# Side-chain swaps in a minibinder against phosphoribosylpyrophosphate synthetase

The target was phosphoribosylpyrophosphate synthetase from Saprospirales, possibly a single domain of it.

Target sequence: MKLSKYRTMVDALNKLSQKGYKNGFKLRDKFLESLGSGKKYRPEDLCIVEYHRFEGETNPSDMSVVFALRSKNGEKGTVVSSYGTYANMSLISFLDKVKIQDRTAVAGK

Starting binder: NEEERISEREARRLLARAARLLEEPNEDSVREASRLLYRVFEYGAITAAQIKDFQRRVRAAMARHPHLAPLLNEVKLDLFVMLVDVIQERR

In silico complex, binder last:
Amino acid sequence: MKLSKYRTMVDALNKLSQKGYKNGFKLRDKFLESLGSGKKYRPEDLCIVEYHRFEGETNPSDMSVVFALRSKNGEKGTVVSSYGTYANMSLISFLDKVKIQDRTAVAGK
Amino acid sequence: NEEERISEREARRLLARAARLLEEPNEDSVREASRLLYRVFEYGAITAAQIKDFQRRVRAAMARHPHLAPLLNEVKLDLFVMLVDVIQERR
């Protein structure tokens, strides 16, 4: 698996924001809710555009992943997943159902 | 790392072993399965279909062994990230 070309998660989030991924999403029950628009999305409403993986600076085994998501209605946003907690199980189960954008289909993004 | 590249035959053998380790898992067998999956992903070749098969196997293992869920959940996240890499890079 590839580490992000960005040095920190903050740098990656800033760059993603410049690409239109301005909103954080948060899992609410069985939906990802946009913290910007307030809209709620089921897994079938979203696709994974890219990810960025980071190791912890103090402990390299403290890994996290930022996912860039696009919705059917055109909203772009991000969600962060970390390893090693029960709190992430529901989020990872949600993401497992989300389709992945084909790299050759990203023209015009 | 080119000096540790894995032939197609060795990759299939390692994946078959990983699958068996997830059938009746314990903490050690899950960690070993994860290590084998990483090794095939980094130094060999794994297809989207194979990754999806392992996603199904991990979900089944989590349902049967809830006490292993934190460890299996890490494997689940890794498999999803591997799948993104394979689909977007056409591995």
């Amino acid at each position: 698996m590839k580490l992000s070309k960005y040095r920190t998660m903050v740098d990656a989030l800033n760059k993603l924001s410049q690409k239109g991924y301005k909103n954080g999403f948060k899992l609410r029950d069985k939906f990802l809710e946009s913290l910007g628009s307030g809209k709620k999305y089921r897994p079938e409403d979203l696709c994974i555009v890219e990810y960025h993986r980071f190791e912890g600076e103090t402990n390299p085994s403290d890994m996290s992943v930022v996912f860039a998501l696009r919705s059917k209605n055109g909203e772009k946003g991000t969600v962060v997943s970390s390893y090693g907690t029960y709190a992430n199980m529901s989020l990872i189960s949600f993401l497992d159902k989300v389709k992945i954008q084909d790299r050759t289909a990203v023209a015009g993004k | 790392n080119e000096e540790e590249r894995i032939s197609e035959r060795e990759a299939r053998r390692l994946l078959a072993r990983a699958a068996r380790l997830l059938e009746e898992p314990n903490e050690d067998s899950v960690r070993e399965a994860s290590r084998l999956l990483y090794r095939v992903f980094e130094y060999g070749a794994i297809t989207a279909a194979q990754i999806k098969d392992f996603q199904r196997r991990v979900r089944a293992a989590m349902a049967r062994h809830p006490h292993l869920a934190p460890l299996l959940n890490e494997v689940k996240l890794d498999l999803f990230v591997m799948l993104v890499d394979v689909i977007q890079e056409r591995r």

All structures and binding effects described here were computed, and however plausible, none was measured.

## 1. Glutamine 55 to lysine

The first variant changed glutamine 55 to lysine in binder helix 3, where the glutamine hydrogen-bonded to target Asp96. Predicted binding was essentially unchanged from the parent (the best design so far), which was kept. Lysine formed a salt bridge with Asp96, apparently an even trade.

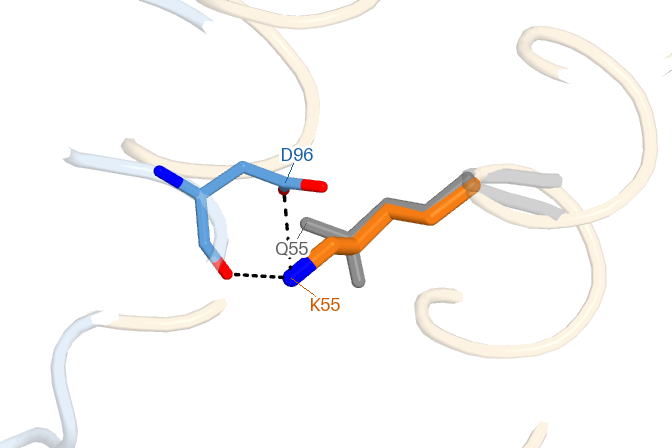
Glutamine 55 to lysine beside target Asp96, with the old side chain gray, the new one orange and target residues blue. Throughout, dashed lines are the polar contacts of just the one model drawn; the text follows the consensus of the predictions, so the two can differ.

## 2. Arginine 59 to glutamate

Binder Arg59, also in helix 3, formed a salt bridge with target Asp96. Swapping it for glutamate weakened the modelled interaction, and the parent stayed. Glu59 made no lasting target contact, so the lost charge pair was the likely cost.

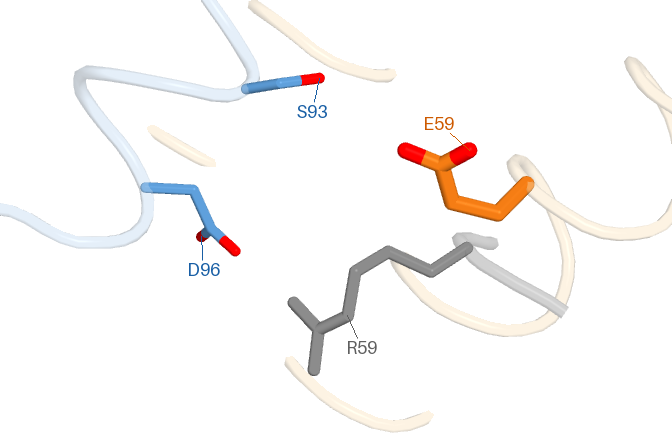
Arginine 59 to glutamate, with target Ser93 and Asp96.

## 3. Arginine 59 to tyrosine and asparagine 73 to tyrosine

These swaps replaced the binder's Arg59, paired with target Asp96, and Asn73, which lay against target Met89 from helix 4. Together they were computed to be unfavorable and were dropped. Tyr73 touched target Met89 and Ile92 and hydrogen-bonded to Ser93, while binder Lys76 traded its Ser93 bond for a salt bridge with Asp96. Tyr59 had no stable partner. Losing arginine may again have mattered, but the swaps could not be separated.

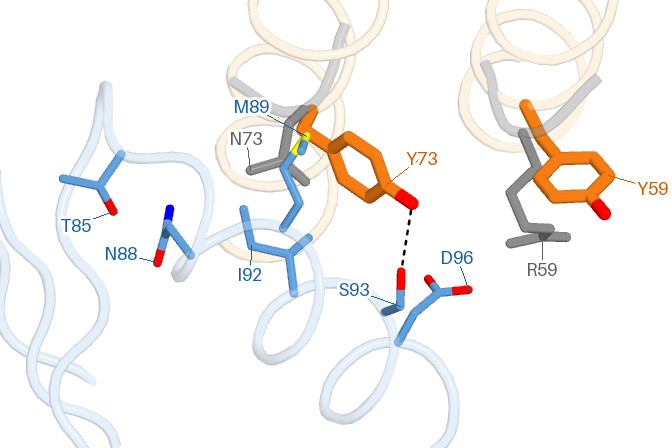
Arginine 59 and asparagine 73 to tyrosine, with target Met89, Ile92, Ser93 and Asp96.

## 4. Aspartate 78 to asparagine and glutamate 89 to glutamine

Binder Asp78 in helix 4 contacted target Met1 and Tyr83, hydrogen-bonding to the latter, and Glu89 in the following loop paired with target Lys2. With both acids changed to amides, predicted binding was reduced, so the parent stood. Asn78 kept the hydrogen bond but not the packing against Tyr83, Gln89 lost the salt bridge, and binder Glu74 let go of target Gly84. Any of these losses could have contributed.

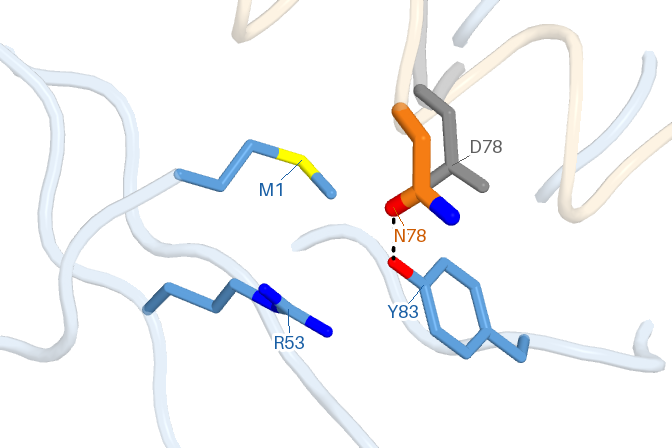
Aspartate 78 to asparagine, with target Met1, Arg53 and Tyr83.

## 5. Methionine 62 to valine

Binder Met62 in helix 3 only grazed target Met89. The modelled interaction got weaker with valine there, and methionine was retained. Val62 had no persistent target contact, and binder Lys76 stopped packing against target Asp96. Such small changes did not explain the result.

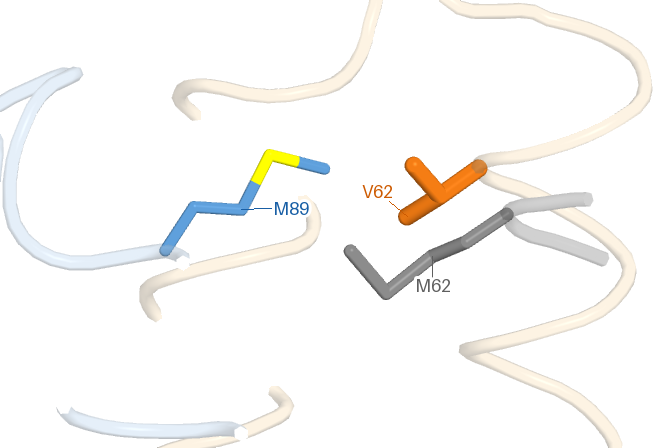
Methionine 62 to valine, near target Met89.

## 6. Aspartate 78 to methionine

This variant changed binder Asp78 alone, the neighbor of target Met1 and hydrogen-bond partner of Tyr83. Predicted binding was greatly reduced, and the swap was discarded. Methionine touched target Met1 and Met63 but lost Tyr83, and the salt bridge from binder Arg59 also disappeared. Extra nonpolar contact seemed a poor substitute for a short polar group able to bond to the tyrosine.

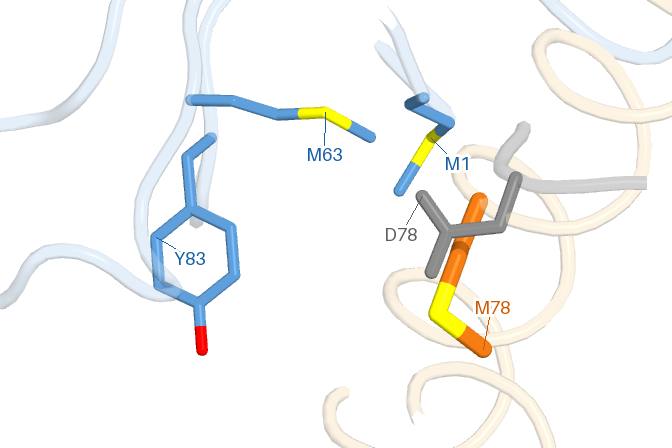
Aspartate 78 to methionine, with target Met1, Met63 and Tyr83.

## 7. Alanine 69 to asparagine

Binder Ala69 in helix 4 rested against target Met89. Asparagine was computed to be about neutral, leaving the parent in place. It only brushed Met89, suggesting that this contact contributed little.

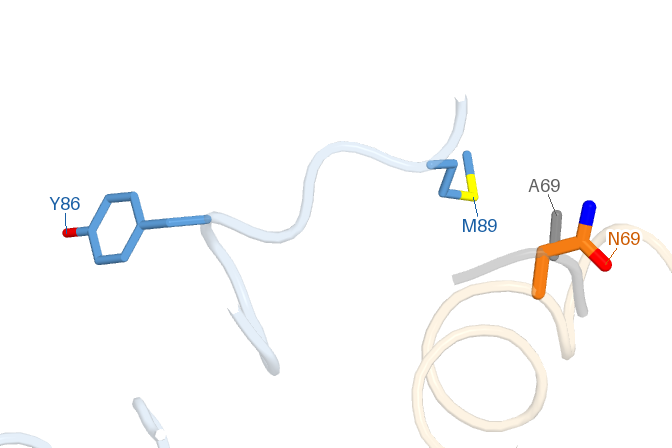
Alanine 69 to asparagine, with target Tyr86 and Met89.

## 8. Valine 84 to phenylalanine

From helix 4, binder Val84 contacted target Tyr51 and Ile100. Phenylalanine proved strongly unfavorable in the computation and was not adopted. The binder could no longer be placed reliably on the target, probably because the ring was too bulky for the site.

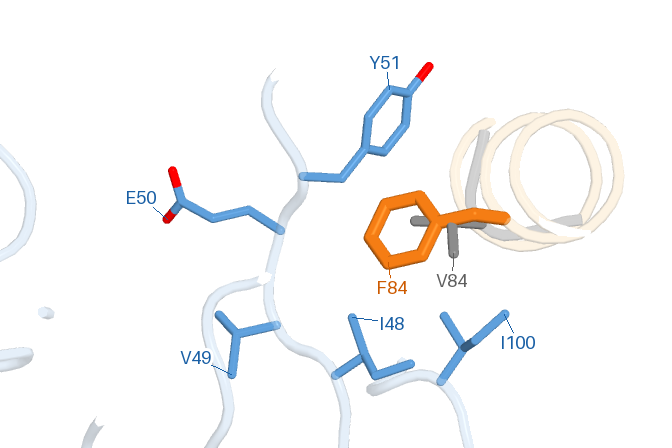
Valine 84 to phenylalanine, with target Ile48, Tyr51 and Ile100.

## 9. Glutamine 55 to glutamate and leucine 83 to isoleucine

Binder Gln55 hydrogen-bonded to target Asp96, and Leu83 in helix 4 leaned on target Ile100. Swapping both made the modelled interaction much weaker, and neither change was kept. The resulting complex was too uncertain to assign contacts. Repulsion between Glu55 and Asp96, or a poor fit of β-branched isoleucine in the helix, could have been responsible.

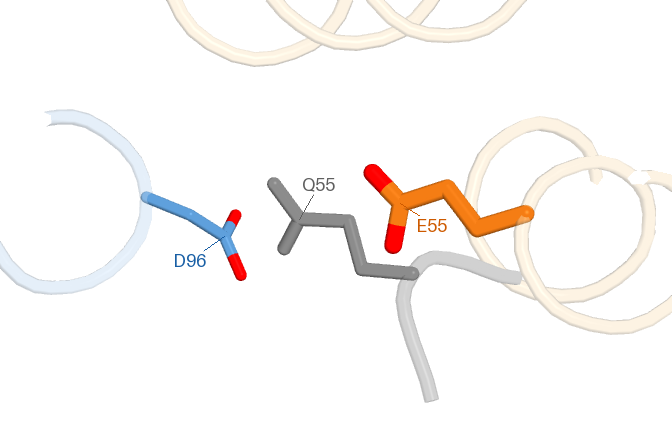
Glutamine 55 to glutamate, beside target Asp96.

## 10. Leucine 77 to isoleucine

Binder Leu77 in helix 4 sat among target Phe67, Tyr83 and Ile92. Isoleucine reduced predicted binding, so leucine remained. Ile77 no longer reached Phe67, and binder Val81 lost contact with target Val65. Branching nearer the backbone probably filled this hydrophobic site less well.

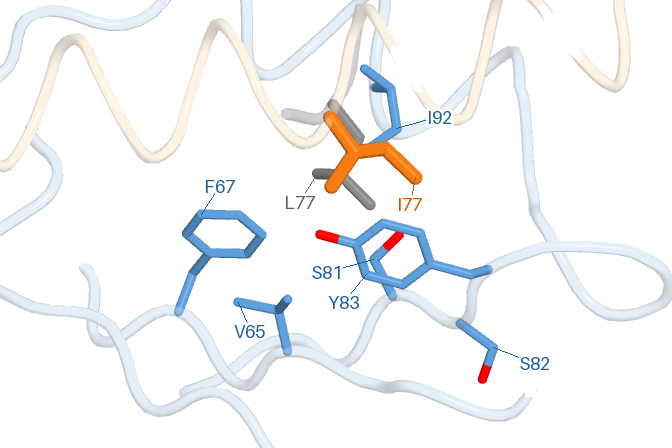
Leucine 77 to isoleucine, with target Val65, Phe67, Tyr83 and Ile92.

## 11. Lysine 76 to alanine

Binder Lys76 in helix 4 lay against target Ile92 and Asp96 and hydrogen-bonded to Ser93. Trimming it to alanine left predicted binding about the same, and the parent was retained. Ala76 touched only Ile92, while binder Leu77 gained target Val65 and Ser81. Either the lysine's lost contacts mattered little or the new packing offset them.

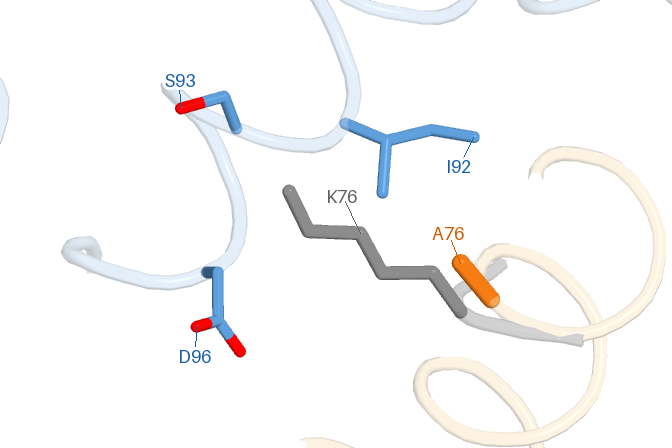
Lysine 76 to alanine, with target Ile92, Ser93 and Asp96.

## 12. Phenylalanine 41 to alanine and leucine 77 to phenylalanine

Binder Phe41 in helix 2 contacted target Met1, and Leu77 occupied the site lined by target Phe67, Tyr83 and Ile92. The double swap was computed to be highly unfavorable and was abandoned. No dependable binding arrangement emerged. Crowding at position 77, lost support for Met1, or both may have been the cause.

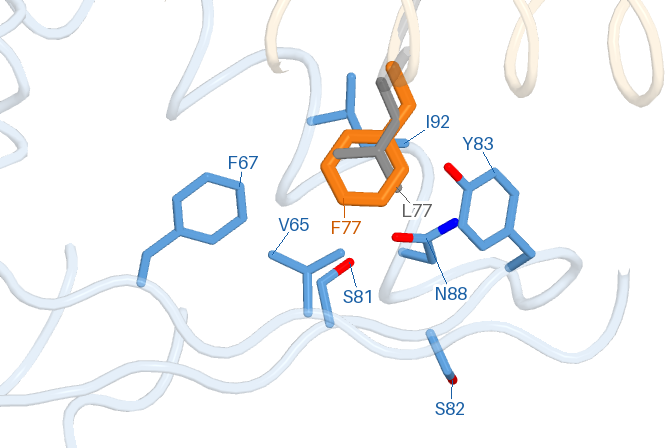
Leucine 77 to phenylalanine, with target Val65, Phe67, Tyr83 and Ile92.

## 13. Glutamate 74 to aspartate

Binder Glu74 in helix 4 touched target Tyr83 and Gly84 and hydrogen-bonded to the Gly84 backbone. With aspartate, predicted binding was improved, and this variant became the parent. Asp74 kept the hydrogen bond and the Tyr83 contact, and binder Leu77 gained target Ser81. The shorter acid may have held the same bond at a smaller cost in flexibility.

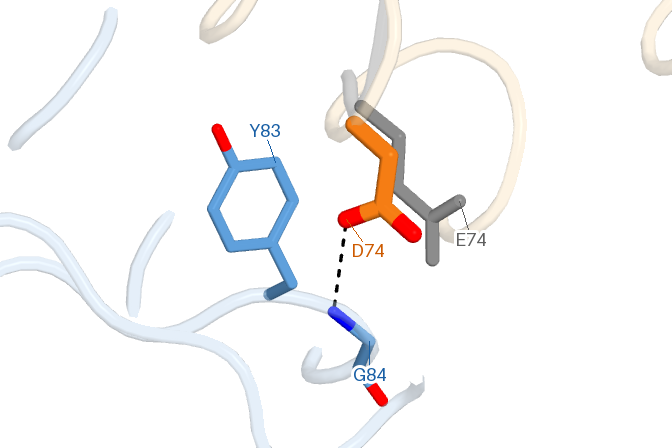
Glutamate 74 to aspartate, with target Tyr83 and Gly84.

## 14. Proline 70 to valine and glutamate 89 to glycine

Binder Pro70 in helix 4 touched target Tyr86, and Glu89 in the loop paired with target Lys2. The modelled interaction got stronger with the two swaps, and both were carried forward. Val70 spread across target Gly84, Thr85 and Tyr86, whereas Gly89 made no steady contact. Broader packing on the target loop was a plausible cause, though neither swap was tested alone.

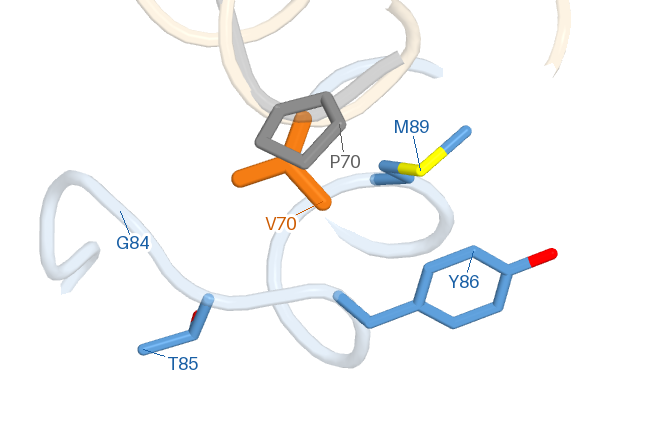
Proline 70 to valine, with target Gly84, Thr85, Tyr86 and Met89.

## 15. Phenylalanine 80 to leucine

Binder Phe80 in helix 4 contacted target Ile48, Phe67, Leu95, Asp96 and Ile100. Leucine was computed to be favorable and entered the parent. It retained only Phe67 and Leu95, so added contact could not explain the gain. The smaller side chain perhaps let the helix settle with less strain.

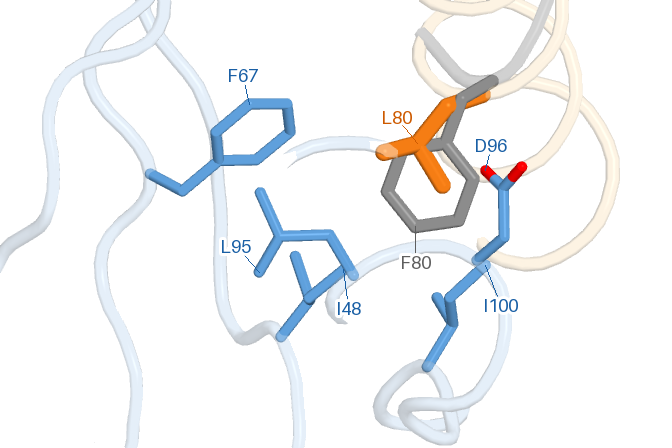
Phenylalanine 80 to leucine, with target Ile48, Phe67, Leu95, Asp96 and Ile100.

## 16. Glutamate 42 to aspartate and valine 84 to isoleucine

Binder Glu42 in helix 2 hydrogen-bonded to the backbone of target Met1, and Val84 contacted target Tyr51 and Ile100. Swapping both made little difference to predicted binding, and the parent was kept. Asp42 preserved the bond and Ile84 added target Ile48 and Phe67, but binder Asp78 and Val81 lost their packing against Met1. Gains and losses may have cancelled.

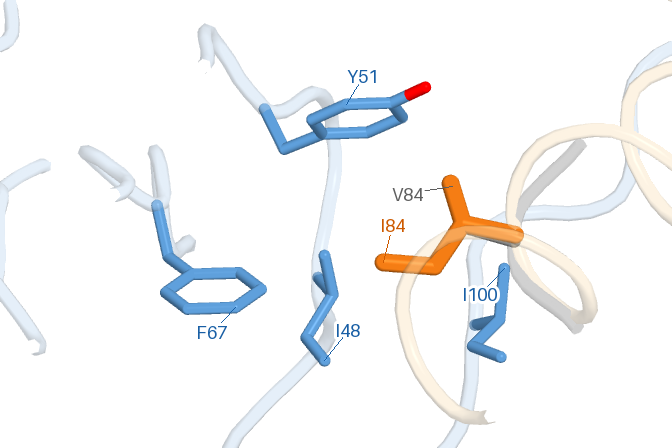
Valine 84 to isoleucine, with target Ile48, Tyr51, Phe67 and Ile100.

## Best design and target preferences

Variant 15 was the best overall, carrying Val70, Asp74, Leu80 and Gly89. Its predicted binding was greatly improved over the start, and its interface was modelled with confidence.

Final binder: NEEERISEREARRLLARAARLLEEPNEDSVREASRLLYRVFEYGAITAAQIKDFQRRVRAAMARHPHLAVLLNDVKLDLLVMLVDVIQGRR

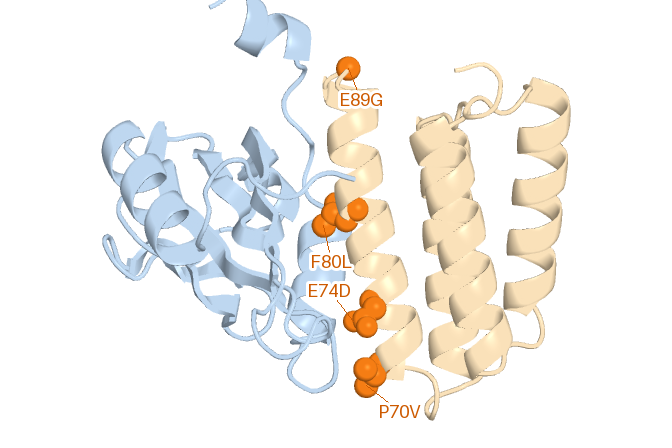
The final complex, with the target pale blue, the binder pale orange and side chains that differ from the start as orange spheres.

The predictions favored a helix 4 face of moderately sized aliphatic side chains. Binder Leu77, Leu80, Val81 and Val84 covered the hydrophobic surface formed by target Tyr51, Val65, Phe67, Ile92, Leu95 and Ile100. Leucine was preferred to isoleucine at 77 and to phenylalanine at 80. Position 84 accepted isoleucine alongside a second swap, but not phenylalanine.

At target Tyr83 and Gly84, the predictions favored short acids at binder positions 74 and 78, with Asp78 also pairing with target Arg53 in the final model. Val70 packed nearby, though its benefit was never isolated. Binder Tyr38, Phe41 and Glu42 held target Met1, while Asp85 and Gln88 hydrogen-bonded to target Tyr51 and to the backbone of Val49 and Gln101, respectively.

Binder positions 69 and 76 tolerated the swaps tried, and the salt bridge to target Lys2 appeared dispensable. The predictions argued against crowding the hydrophobic face, making position 78 nonpolar, shortening Met62 to valine or placing acids near target Asp96, although neither Gln55 nor Arg59 still contacted that residue in the final model.